# Sequence changes in a minibinder against DNA-binding protein DRN27_05060

The target was DNA-binding protein DRN27_05060.

Target sequence: MDEELEKLRKKRIQELQQEEQLQQSMEGQEEQQKQFEEQKKMILRSVLTPKARERLNNIKLARPNICDEIENQLIMLAQSGRLNQKIDDDQLRQLLQRIIPKKRDININIKRR

Starting binder sequence: SIKEEAIEILRRKGPNMTPADLVFVVIFGARMGVSKQKTMRLFEAAKASPKAREEFIKFVESL

Predicted starting complex, target first:
């Protein structure tokens, strides 16, 4: 008779322990994501001048996919040791001009391939 | 076009390609389905040799 109550109590304790472990795992993932984002910011500071970073951040609001593409390649190239000088504002402006399609060209590019 | 921009960089700048030019070339290669390792190898060779640069231009034209 008390054995059924004791089984239910143990099951509830195990469920609470599993829930706590899941919560701690989720908190660890959030902290890892936060550390990764901070590492990204530090790398971008090392390869972009302050004015270049400002330009990229301003454009990110309108074109997040293009900015993500640029940031990903910057981070990868920096980590592989291929970027030995900072990219200044003029270089970034020219890069963006070459990568960002003109509004008319967006539809034409689909036809052209 | 992005292909024409890549060719212009290779011909106009040659060994004087900037870090931003490298970023552009890598993005171009990724969009064309070229592996990063192949794009980097071709870029490094193109910086060092006019002959390798012409081969890279021909490769870009074939994409």
């Amino acid at each position: 008779m008390d054995e059924e109550l004791e089984k239910l109590r143990k099951k509830r304790i195990q469920e609470l322990q599993q829930e706590e472990q899941l919560q701690q795992s989720m908190e660890g993932q959030e902290e890892q994501q936060k550390q990764f984002e901070e590492q990204k910011k530090m790398i971008l500071r090392s390869v972009l001048t302050p004015k270049a970073r400002e330009r990229l951040n301003n454009i990110k609001l309108a074109r997040p996919n293009i900015c993500d593409e640029i940031e990903n390649q910057l981070i990868m190239l920096a980590q592989s040791g291929r970027l030995n000088q900072k990219i200044d504002d003029d270089q970034l402006r020219q890069l963006l001009q070459r990568i960002i399609p003109k509004k008319r060209d967006i539809n034409i590019n689909i036809k052209r391939r | 076009s992005i292909k024409e921009e890549a060719i212009e960089i290779l011909r106009r700048k040659g060994p004087n390609m900037t870090p931003a030019d490298l970023v552009f070339v890598v993005i171009f290669g990724a969009r064309m389905g070229v592996s990063k390792q192949k794009t980097m190898r071709l870029f490094e060779a193109a910086k060092a040799s006019p002959k390798a640069r012409e081969e890279f231009i021909k490769f870009v034209e074939s994409l």

Every structure and every effect on binding described here was predicted by computation, not measured.

## Methionine 40 to arginine

Changing the starting binder's methionine 40 to arginine, in helix 3, was predicted to be deleterious. Met40 had rested against target Leu77 and Arg82. Arginine lost the leucine contact and placed its positive charge beside Arg82, so repulsion and poorer hydrophobic packing probably both contributed. The starting design was retained.

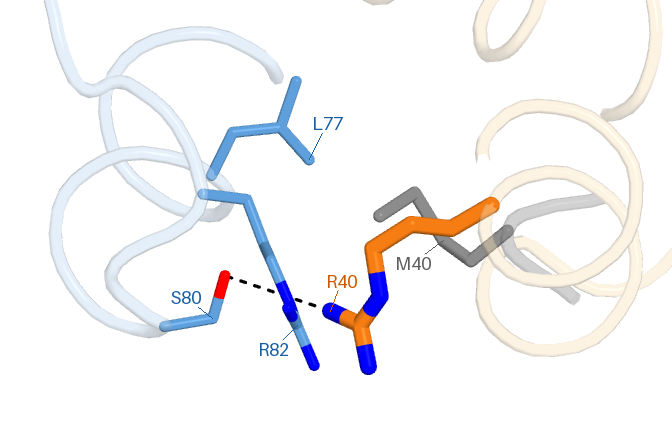
Methionine 40 to arginine, with the old side chain in gray, the new one in orange, and target Leu77, Ser80 and Arg82 in blue. These views use one predicted model apiece and draw its polar contacts as dashes; the text follows the consensus of the predictions, so the two can differ.

## Glutamate 8 to aspartate and valine 23 to isoleucine

The next variant combined glutamate 8 to aspartate in helix 1 with valine 23 to isoleucine in helix 2, and was predicted to be neutral. Asp8 formed a salt bridge with target Arg98, which Glu8 had only grazed. Ile23 kept valine's contacts with target Leu77 and Leu95 and added Gln73 and Leu74. These extra contacts brought no net advantage, and neither change was kept.

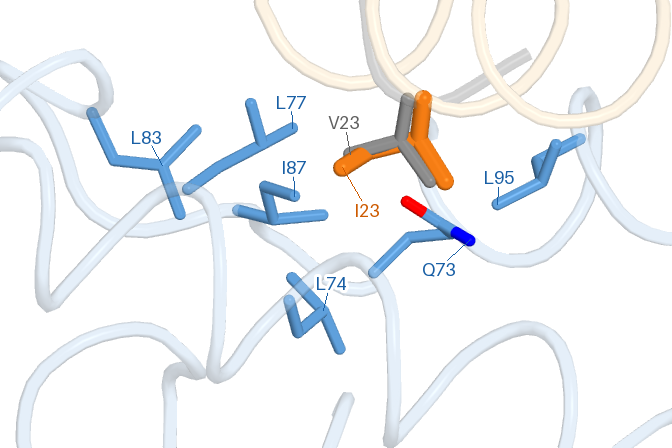
Valine 23 to isoleucine, among target residues including Gln73, Leu74, Leu77 and Leu95.

## Leucine 22 to methionine

A neutral effect was predicted for leucine 22 to methionine, in helix 2. Leu22 had lain against target Leu77, while methionine also reached Arg82 and Leu83. The cost of ordering a more flexible side chain may have offset its wider reach, and leucine stayed.

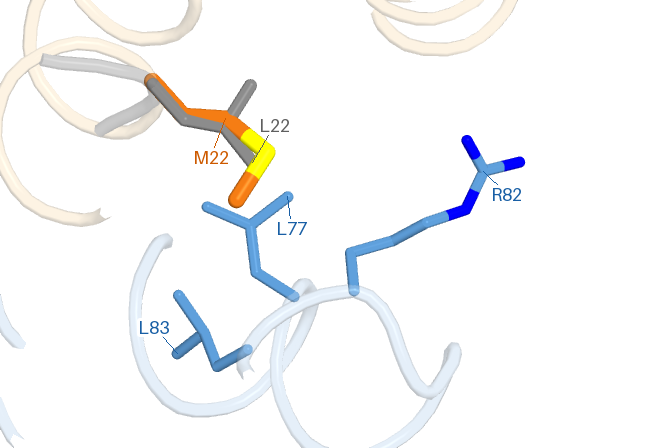
Leucine 22 to methionine, beside target Leu77, Arg82 and Leu83.

## Isoleucine 27 to phenylalanine

Farther along helix 2, isoleucine 27 to phenylalanine was predicted to be deleterious. Ile27 had fitted against target Glu69, Ile70, Gln73 and Ile99. The ring reached target Ile66 but gave up Ile70 and Gln73, and binder Val26 also parted from Gln73. This site seemed to suit a branched aliphatic side chain better than a broad, flat ring, so isoleucine remained.

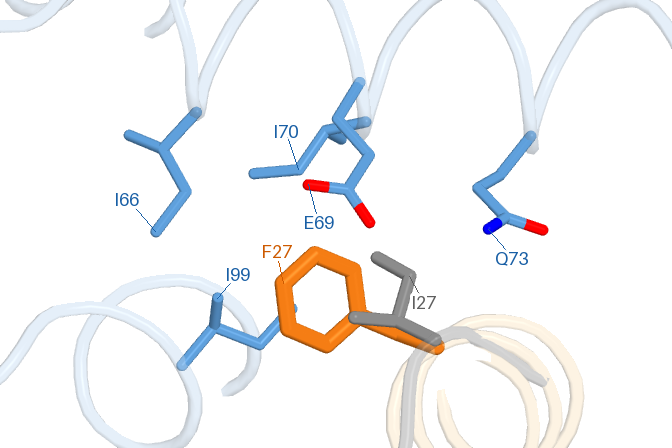
Isoleucine 27 to phenylalanine, with target Ile66, Glu69, Ile70, Gln73 and Ile99.

## Alanine 20 to glutamine and arginine 31 to lysine

Together, alanine 20 to glutamine and arginine 31 to lysine, both in helix 2, were predicted to be strongly deleterious and were discarded. Ala20 had nestled against target Ile87 and Gln91, and Arg31 had formed a salt bridge with target Glu69. The variant could not be placed reliably on the target, leaving its contacts unknown. Glutamine may have been too large, or lysine a poorer partner for Glu69.

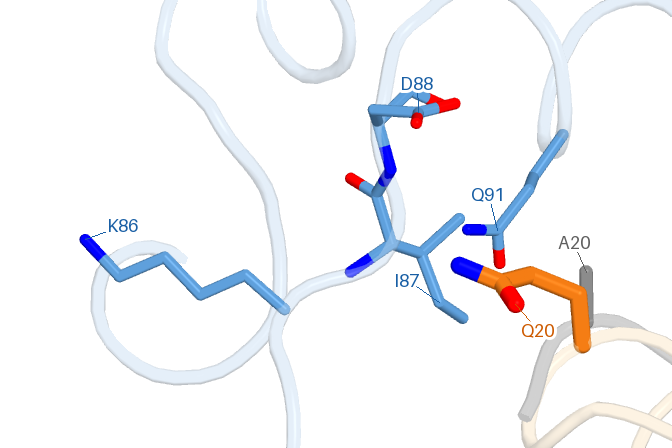
Alanine 20 to glutamine, overlaid on the earlier design's pose near target Lys86, Ile87, Asp88 and Gln91.

## Glutamate 5 to isoleucine and phenylalanine 24 to aspartate

Pairing glutamate 5 to isoleucine in helix 1 with phenylalanine 24 to aspartate in helix 2 was predicted to be strongly deleterious. Glu5 had made a salt bridge with target Arg98, while Phe24 had covered target Leu95, Arg98 and Ile99. No dependable bound arrangement emerged, and the pair was dropped. Putting a charge against hydrophobic residues was a plausible cause, although losing Glu5 could also have mattered.

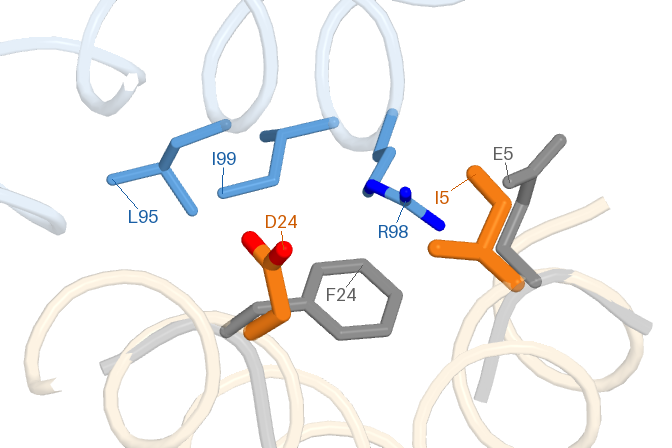
Phenylalanine 24 to aspartate and glutamate 5 to isoleucine, overlaid on the earlier design's pose with target Leu95, Arg98 and Ile99.

## Lysine 36 to asparagine

In helix 3, lysine 36 to asparagine was predicted to be beneficial. Asn36 preserved lysine's contact with target Met76 and added a hydrogen bond to target Gln73, while binder Met40 also settled against Met76. A short, uncharged amide may have fitted this partly polar surface better than a long, charged chain. The variant became the best design so far.

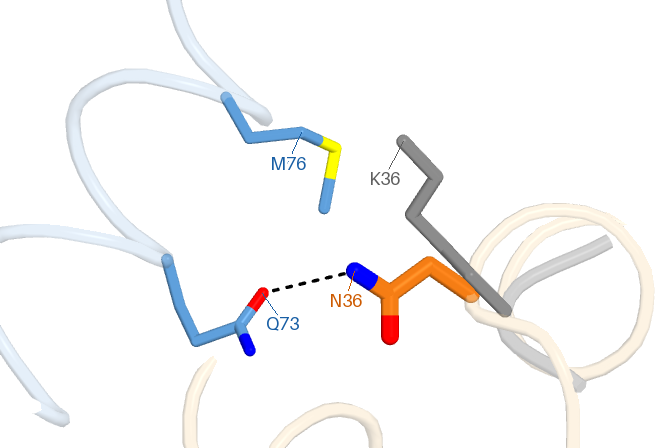
Lysine 36 to asparagine, next to target Gln73 and Met76.

## Valine 23 to methionine and methionine 40 to tryptophan

On that background, valine 23 to methionine with methionine 40 to tryptophan was predicted to be strongly deleterious. Met23 retained target Leu77 and Leu95 and extended to Ile70, Gln73 and Leu74. Trp40 lay against target Ser80 and Arg82, abandoning Met76 and Leu77. Crowding at binder position 23, lost hydrophobic packing at 40, or both could have been responsible. Neither change was kept.

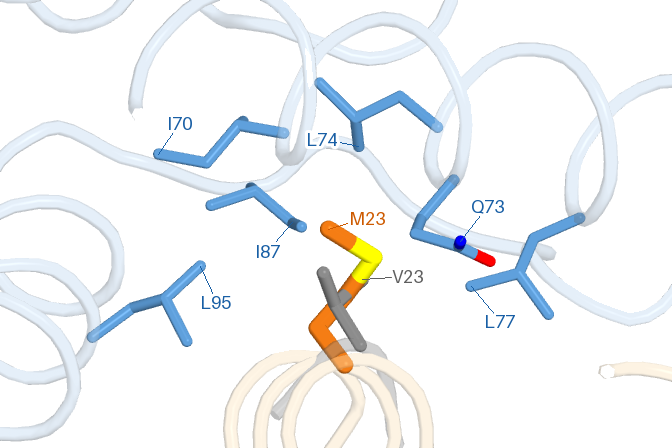
Valine 23 to methionine, among target Ile70, Gln73, Leu74, Leu77, Ile87 and Leu95.

## Isoleucine 2 to methionine and arginine 41 to aspartate

The combination of isoleucine 2 to methionine in helix 1 and arginine 41 to aspartate in helix 3 was predicted to be beneficial. Neither original residue had touched the target consistently. Met2 only brushed target Arg98, whereas Asp41 formed a salt bridge with target Arg82. That arginine also gained packing from binder Leu22 and a backbone hydrogen bond from binder Met40. The charge reversal offered the likelier explanation, but it was not tested alone. Both changes entered the best design so far.

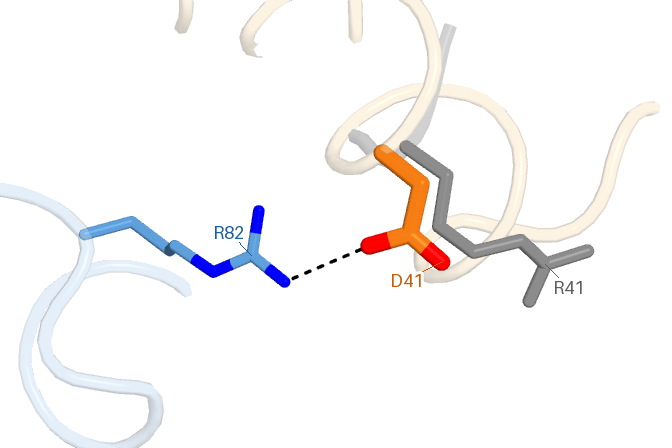
Arginine 41 to aspartate, with target Arg82.

## Alanine 20 to threonine and aspartate 41 to tryptophan

A strongly deleterious effect was predicted for alanine 20 to threonine with aspartate 41 to tryptophan. Thr20 touched target Ile87 in addition to Gln91, but Trp41 found no stable partner. The salt bridge from position 41 to target Arg82 disappeared, as did binder Met40's backbone hydrogen bond. Those losses probably hurt, and threonine's branch may have been awkward where alanine had fitted. The pair was rejected.

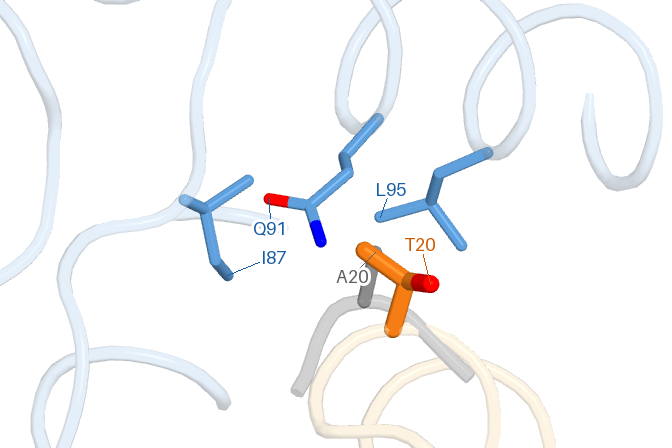
Alanine 20 to threonine, near target Ile87, Gln91 and Leu95.

## Glutamate 5 to aspartate and alanine 30 to arginine

Changing glutamate 5 to aspartate along with alanine 30 to arginine was predicted to be beneficial. Arg30, in helix 2, lay against target Gln73, which alanine had scarcely reached. Binder Ala20 and Val26 gained contacts with target Ile87 and Leu77, respectively. Asp5 still touched target Arg98 but lacked the salt bridge, and binder Asn36 lost its hydrogen bond. The added packing may have outweighed these polar losses, though neither change could be credited alone. This became the best design so far.

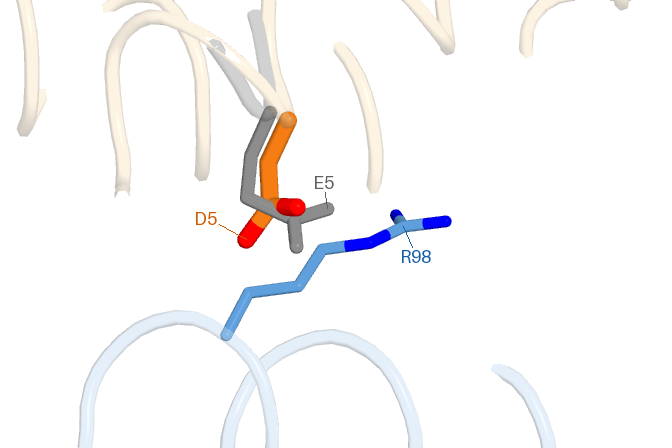
Glutamate 5 to aspartate, beside target Arg98.

## Isoleucine 9 to glutamine and phenylalanine 24 to serine

The variant carrying isoleucine 9 to glutamine in helix 1 and phenylalanine 24 to serine was predicted to be strongly deleterious and was set aside. Both new residues hydrogen-bonded to target Arg98. In exchange, the binder lost Ile9's packing against that arginine and Phe24's coverage of target Leu95, Arg98 and Ile99. Hydrogen bonds must compete with water, and these probably could not repay the lost hydrophobic burial.

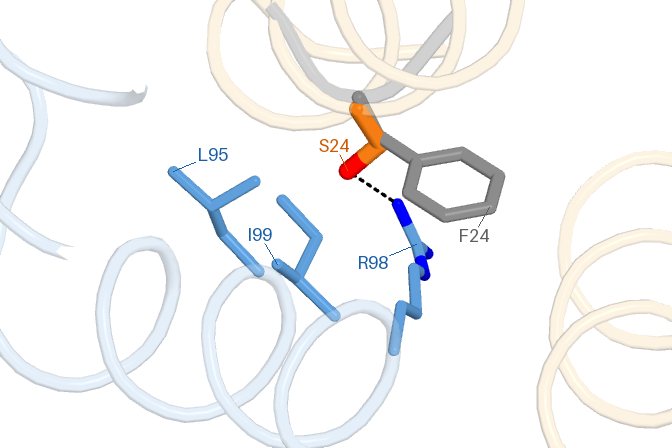
Phenylalanine 24 to serine, with target Leu95, Arg98 and Ile99.

## Methionine 40 to tryptophan

On its own, methionine 40 to tryptophan was predicted to be deleterious. The ring still touched target Arg82 but lost methionine's packing against target Met76 and Leu77, along with the backbone hydrogen bond. Binder Asp41's salt bridge also broke. The bulky ring apparently could not follow this surface, so methionine stayed. The larger penalty seen earlier with Met23 hinted that it had added harm, although the backgrounds differed.

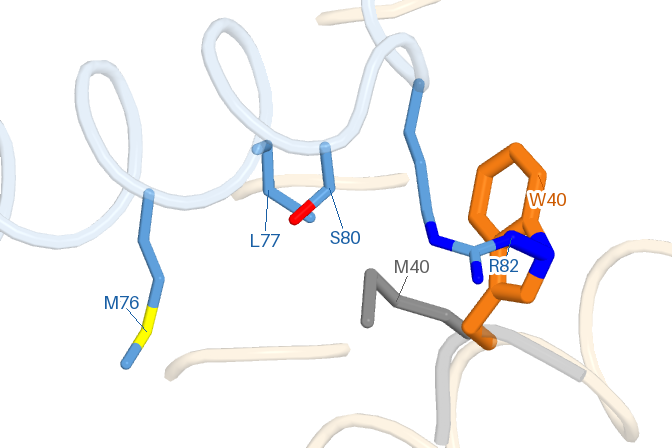
Methionine 40 to tryptophan, near target Met76, Leu77, Ser80 and Arg82.

## Valine 23 to tyrosine

For valine 23 to tyrosine, the predicted effect was strongly deleterious. Val23 had sat against target Leu74, Leu77 and Leu95, while the variant yielded no trustworthy complex. A large ring with a polar hydroxyl was probably too much for this leucine-lined pocket, and valine was retained.

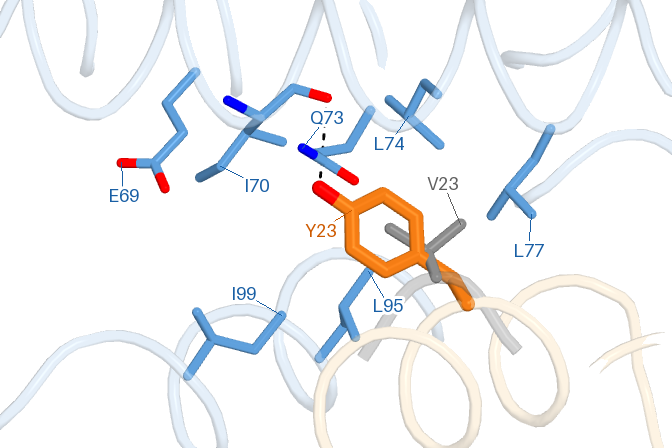
Valine 23 to tyrosine, overlaid on the earlier design's pose among target residues including Leu74, Leu77 and Leu95.

## Glutamine 37 to glutamate

Glutamine 37 to glutamate, in helix 3, was predicted to be neutral and was not adopted. A marginal contact with target Arg82 became a salt bridge, while binder Val26 lost contact with target Leu77. With binder Asp41 and Glu44 already paired to that arginine, another acid may have had little to add.

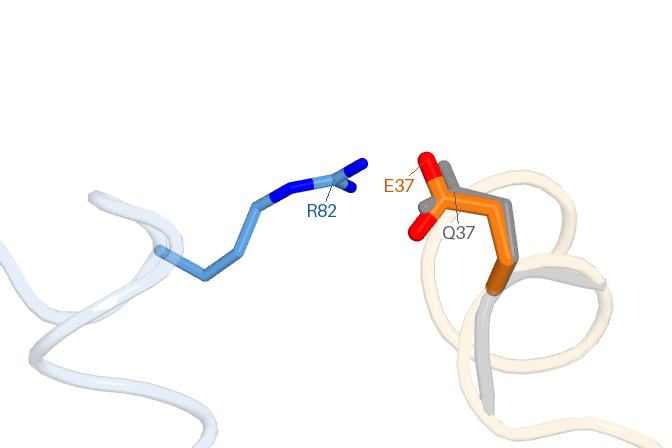
Glutamine 37 to glutamate, beside target Arg82.

## Threonine 18 to serine

In the loop before helix 2, threonine 18 to serine was predicted to be deleterious. Thr18 had leaned against target Gln91, which serine hardly reached, and binder Arg30 lost its packing against target Gln73. Threonine's extra methyl group may have supplied contact or steadied the loop, and it stayed.

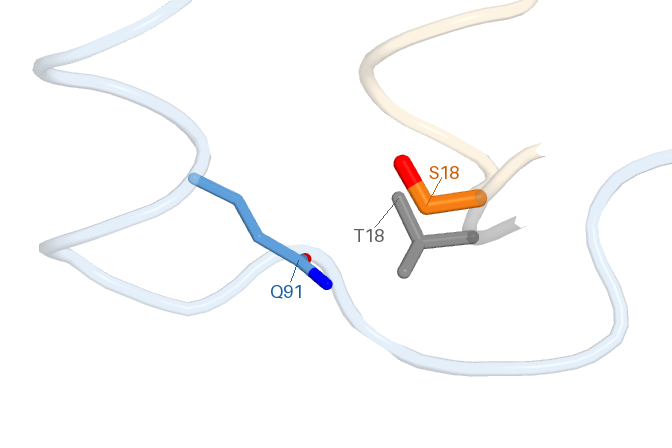
Threonine 18 to serine, next to target Gln91.

## Arginine 30 to glutamate

Changing arginine 30 to glutamate was predicted to be neutral. A hydrogen bond to target Gln73 replaced arginine's packing there, and binder Val26 lost contact with the same glutamine. Since opposite charges fared alike, reach may have mattered more than charge at this position. Arg30 was kept.

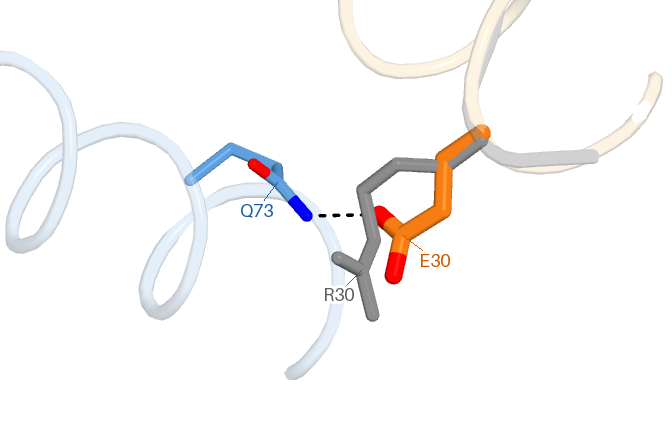
Arginine 30 to glutamate, with target Gln73.

## Methionine 2 to leucine and leucine 22 to methionine

Combined, methionine 2 to leucine and leucine 22 to methionine were predicted to be deleterious. Leu2, like Met2, only skimmed target Arg98 and Ile99. Met22 loosened leucine's contacts with target Leu77 and Arg82, and that arginine lost its polar bonds to binder Met40 and Asp41. Met22 had been neutral earlier, so it may have disturbed an arrangement that arose later, though Leu2 could not be excluded as a cause. Both were dropped.

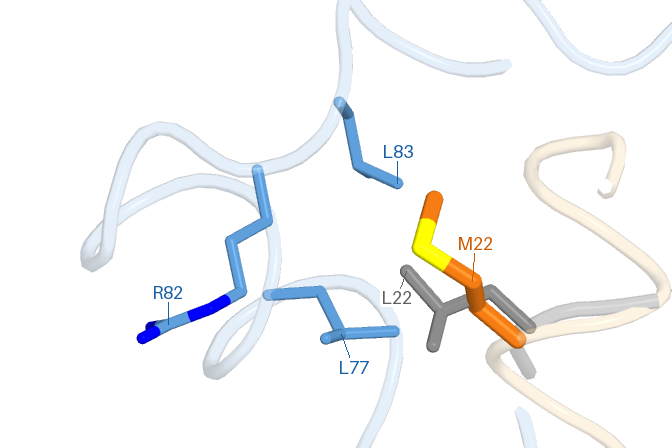
Leucine 22 to methionine, near target Leu77, Arg82 and Leu83.

## Glutamate 8 to arginine and valine 25 to phenylalanine

Glutamate 8 to arginine in helix 1, with valine 25 to phenylalanine in helix 2, was predicted to be neutral. Neither position engaged the target consistently before or after, which probably explained the tolerance. Binder Arg30 lost its packing against target Gln73 without an evident net cost. The changes were not carried forward.

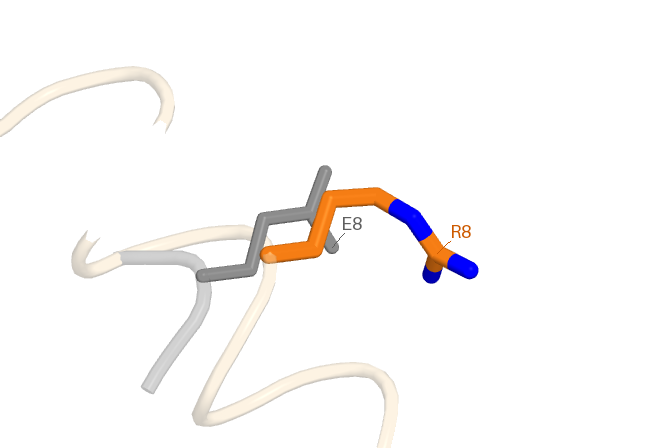
Glutamate 8 to arginine, with no target residue near enough to be shown.

## The best design and what the target favored

The best design overall carried isoleucine 2 to methionine, glutamate 5 to aspartate, alanine 30 to arginine, lysine 36 to asparagine and arginine 41 to aspartate. Together these were predicted to be strongly beneficial relative to the start, and the interface was modelled with confidence.

Final binder sequence: SMKEDAIEILRRKGPNMTPADLVFVVIFGRRMGVSNQKTMDLFEAAKASPKAREEFIKFVESL

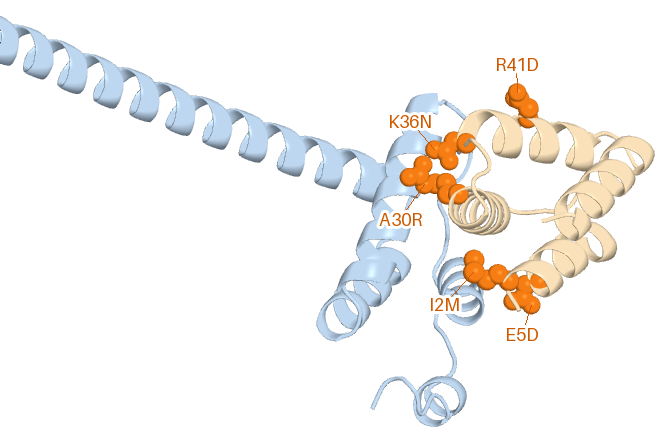
The final complex, with the target in pale blue, the binder in pale orange and the side chains that differ from the start as orange spheres.

The predictions favored a closely fitted hydrophobic face on binder helix 2. This meant valine or perhaps isoleucine at 23 against target Leu74, Leu77 and Leu95, Phe24 over target Leu95, Arg98 and Ile99, and Ile27 against target Ile70 and Ile99. Binder Leu22 and the flexible Met40 covered target Leu77, while binder Thr18 and the small Ala20 met target Gln91.

Around that core, the predictions favored acids at binder positions 41 and 44 facing target Arg82, and a short amide at 36 beside target Met76. A long side chain of either charge served at 30. The best design also paired its Asp21 with target Arg98 and its Arg31 with target Glu69, although neither pairing was tested separately.

The predictions argued against aromatic rings at binder positions 23, 27 and 40, positive charge at 40, and trimming Thr18. On the evidence of paired changes only, they also disfavored small polar residues at 24 and larger residues at 20. Extra contacts often brought no predicted gain, and the favored designs added complementary side chains at the rim while preserving the hydrophobic core.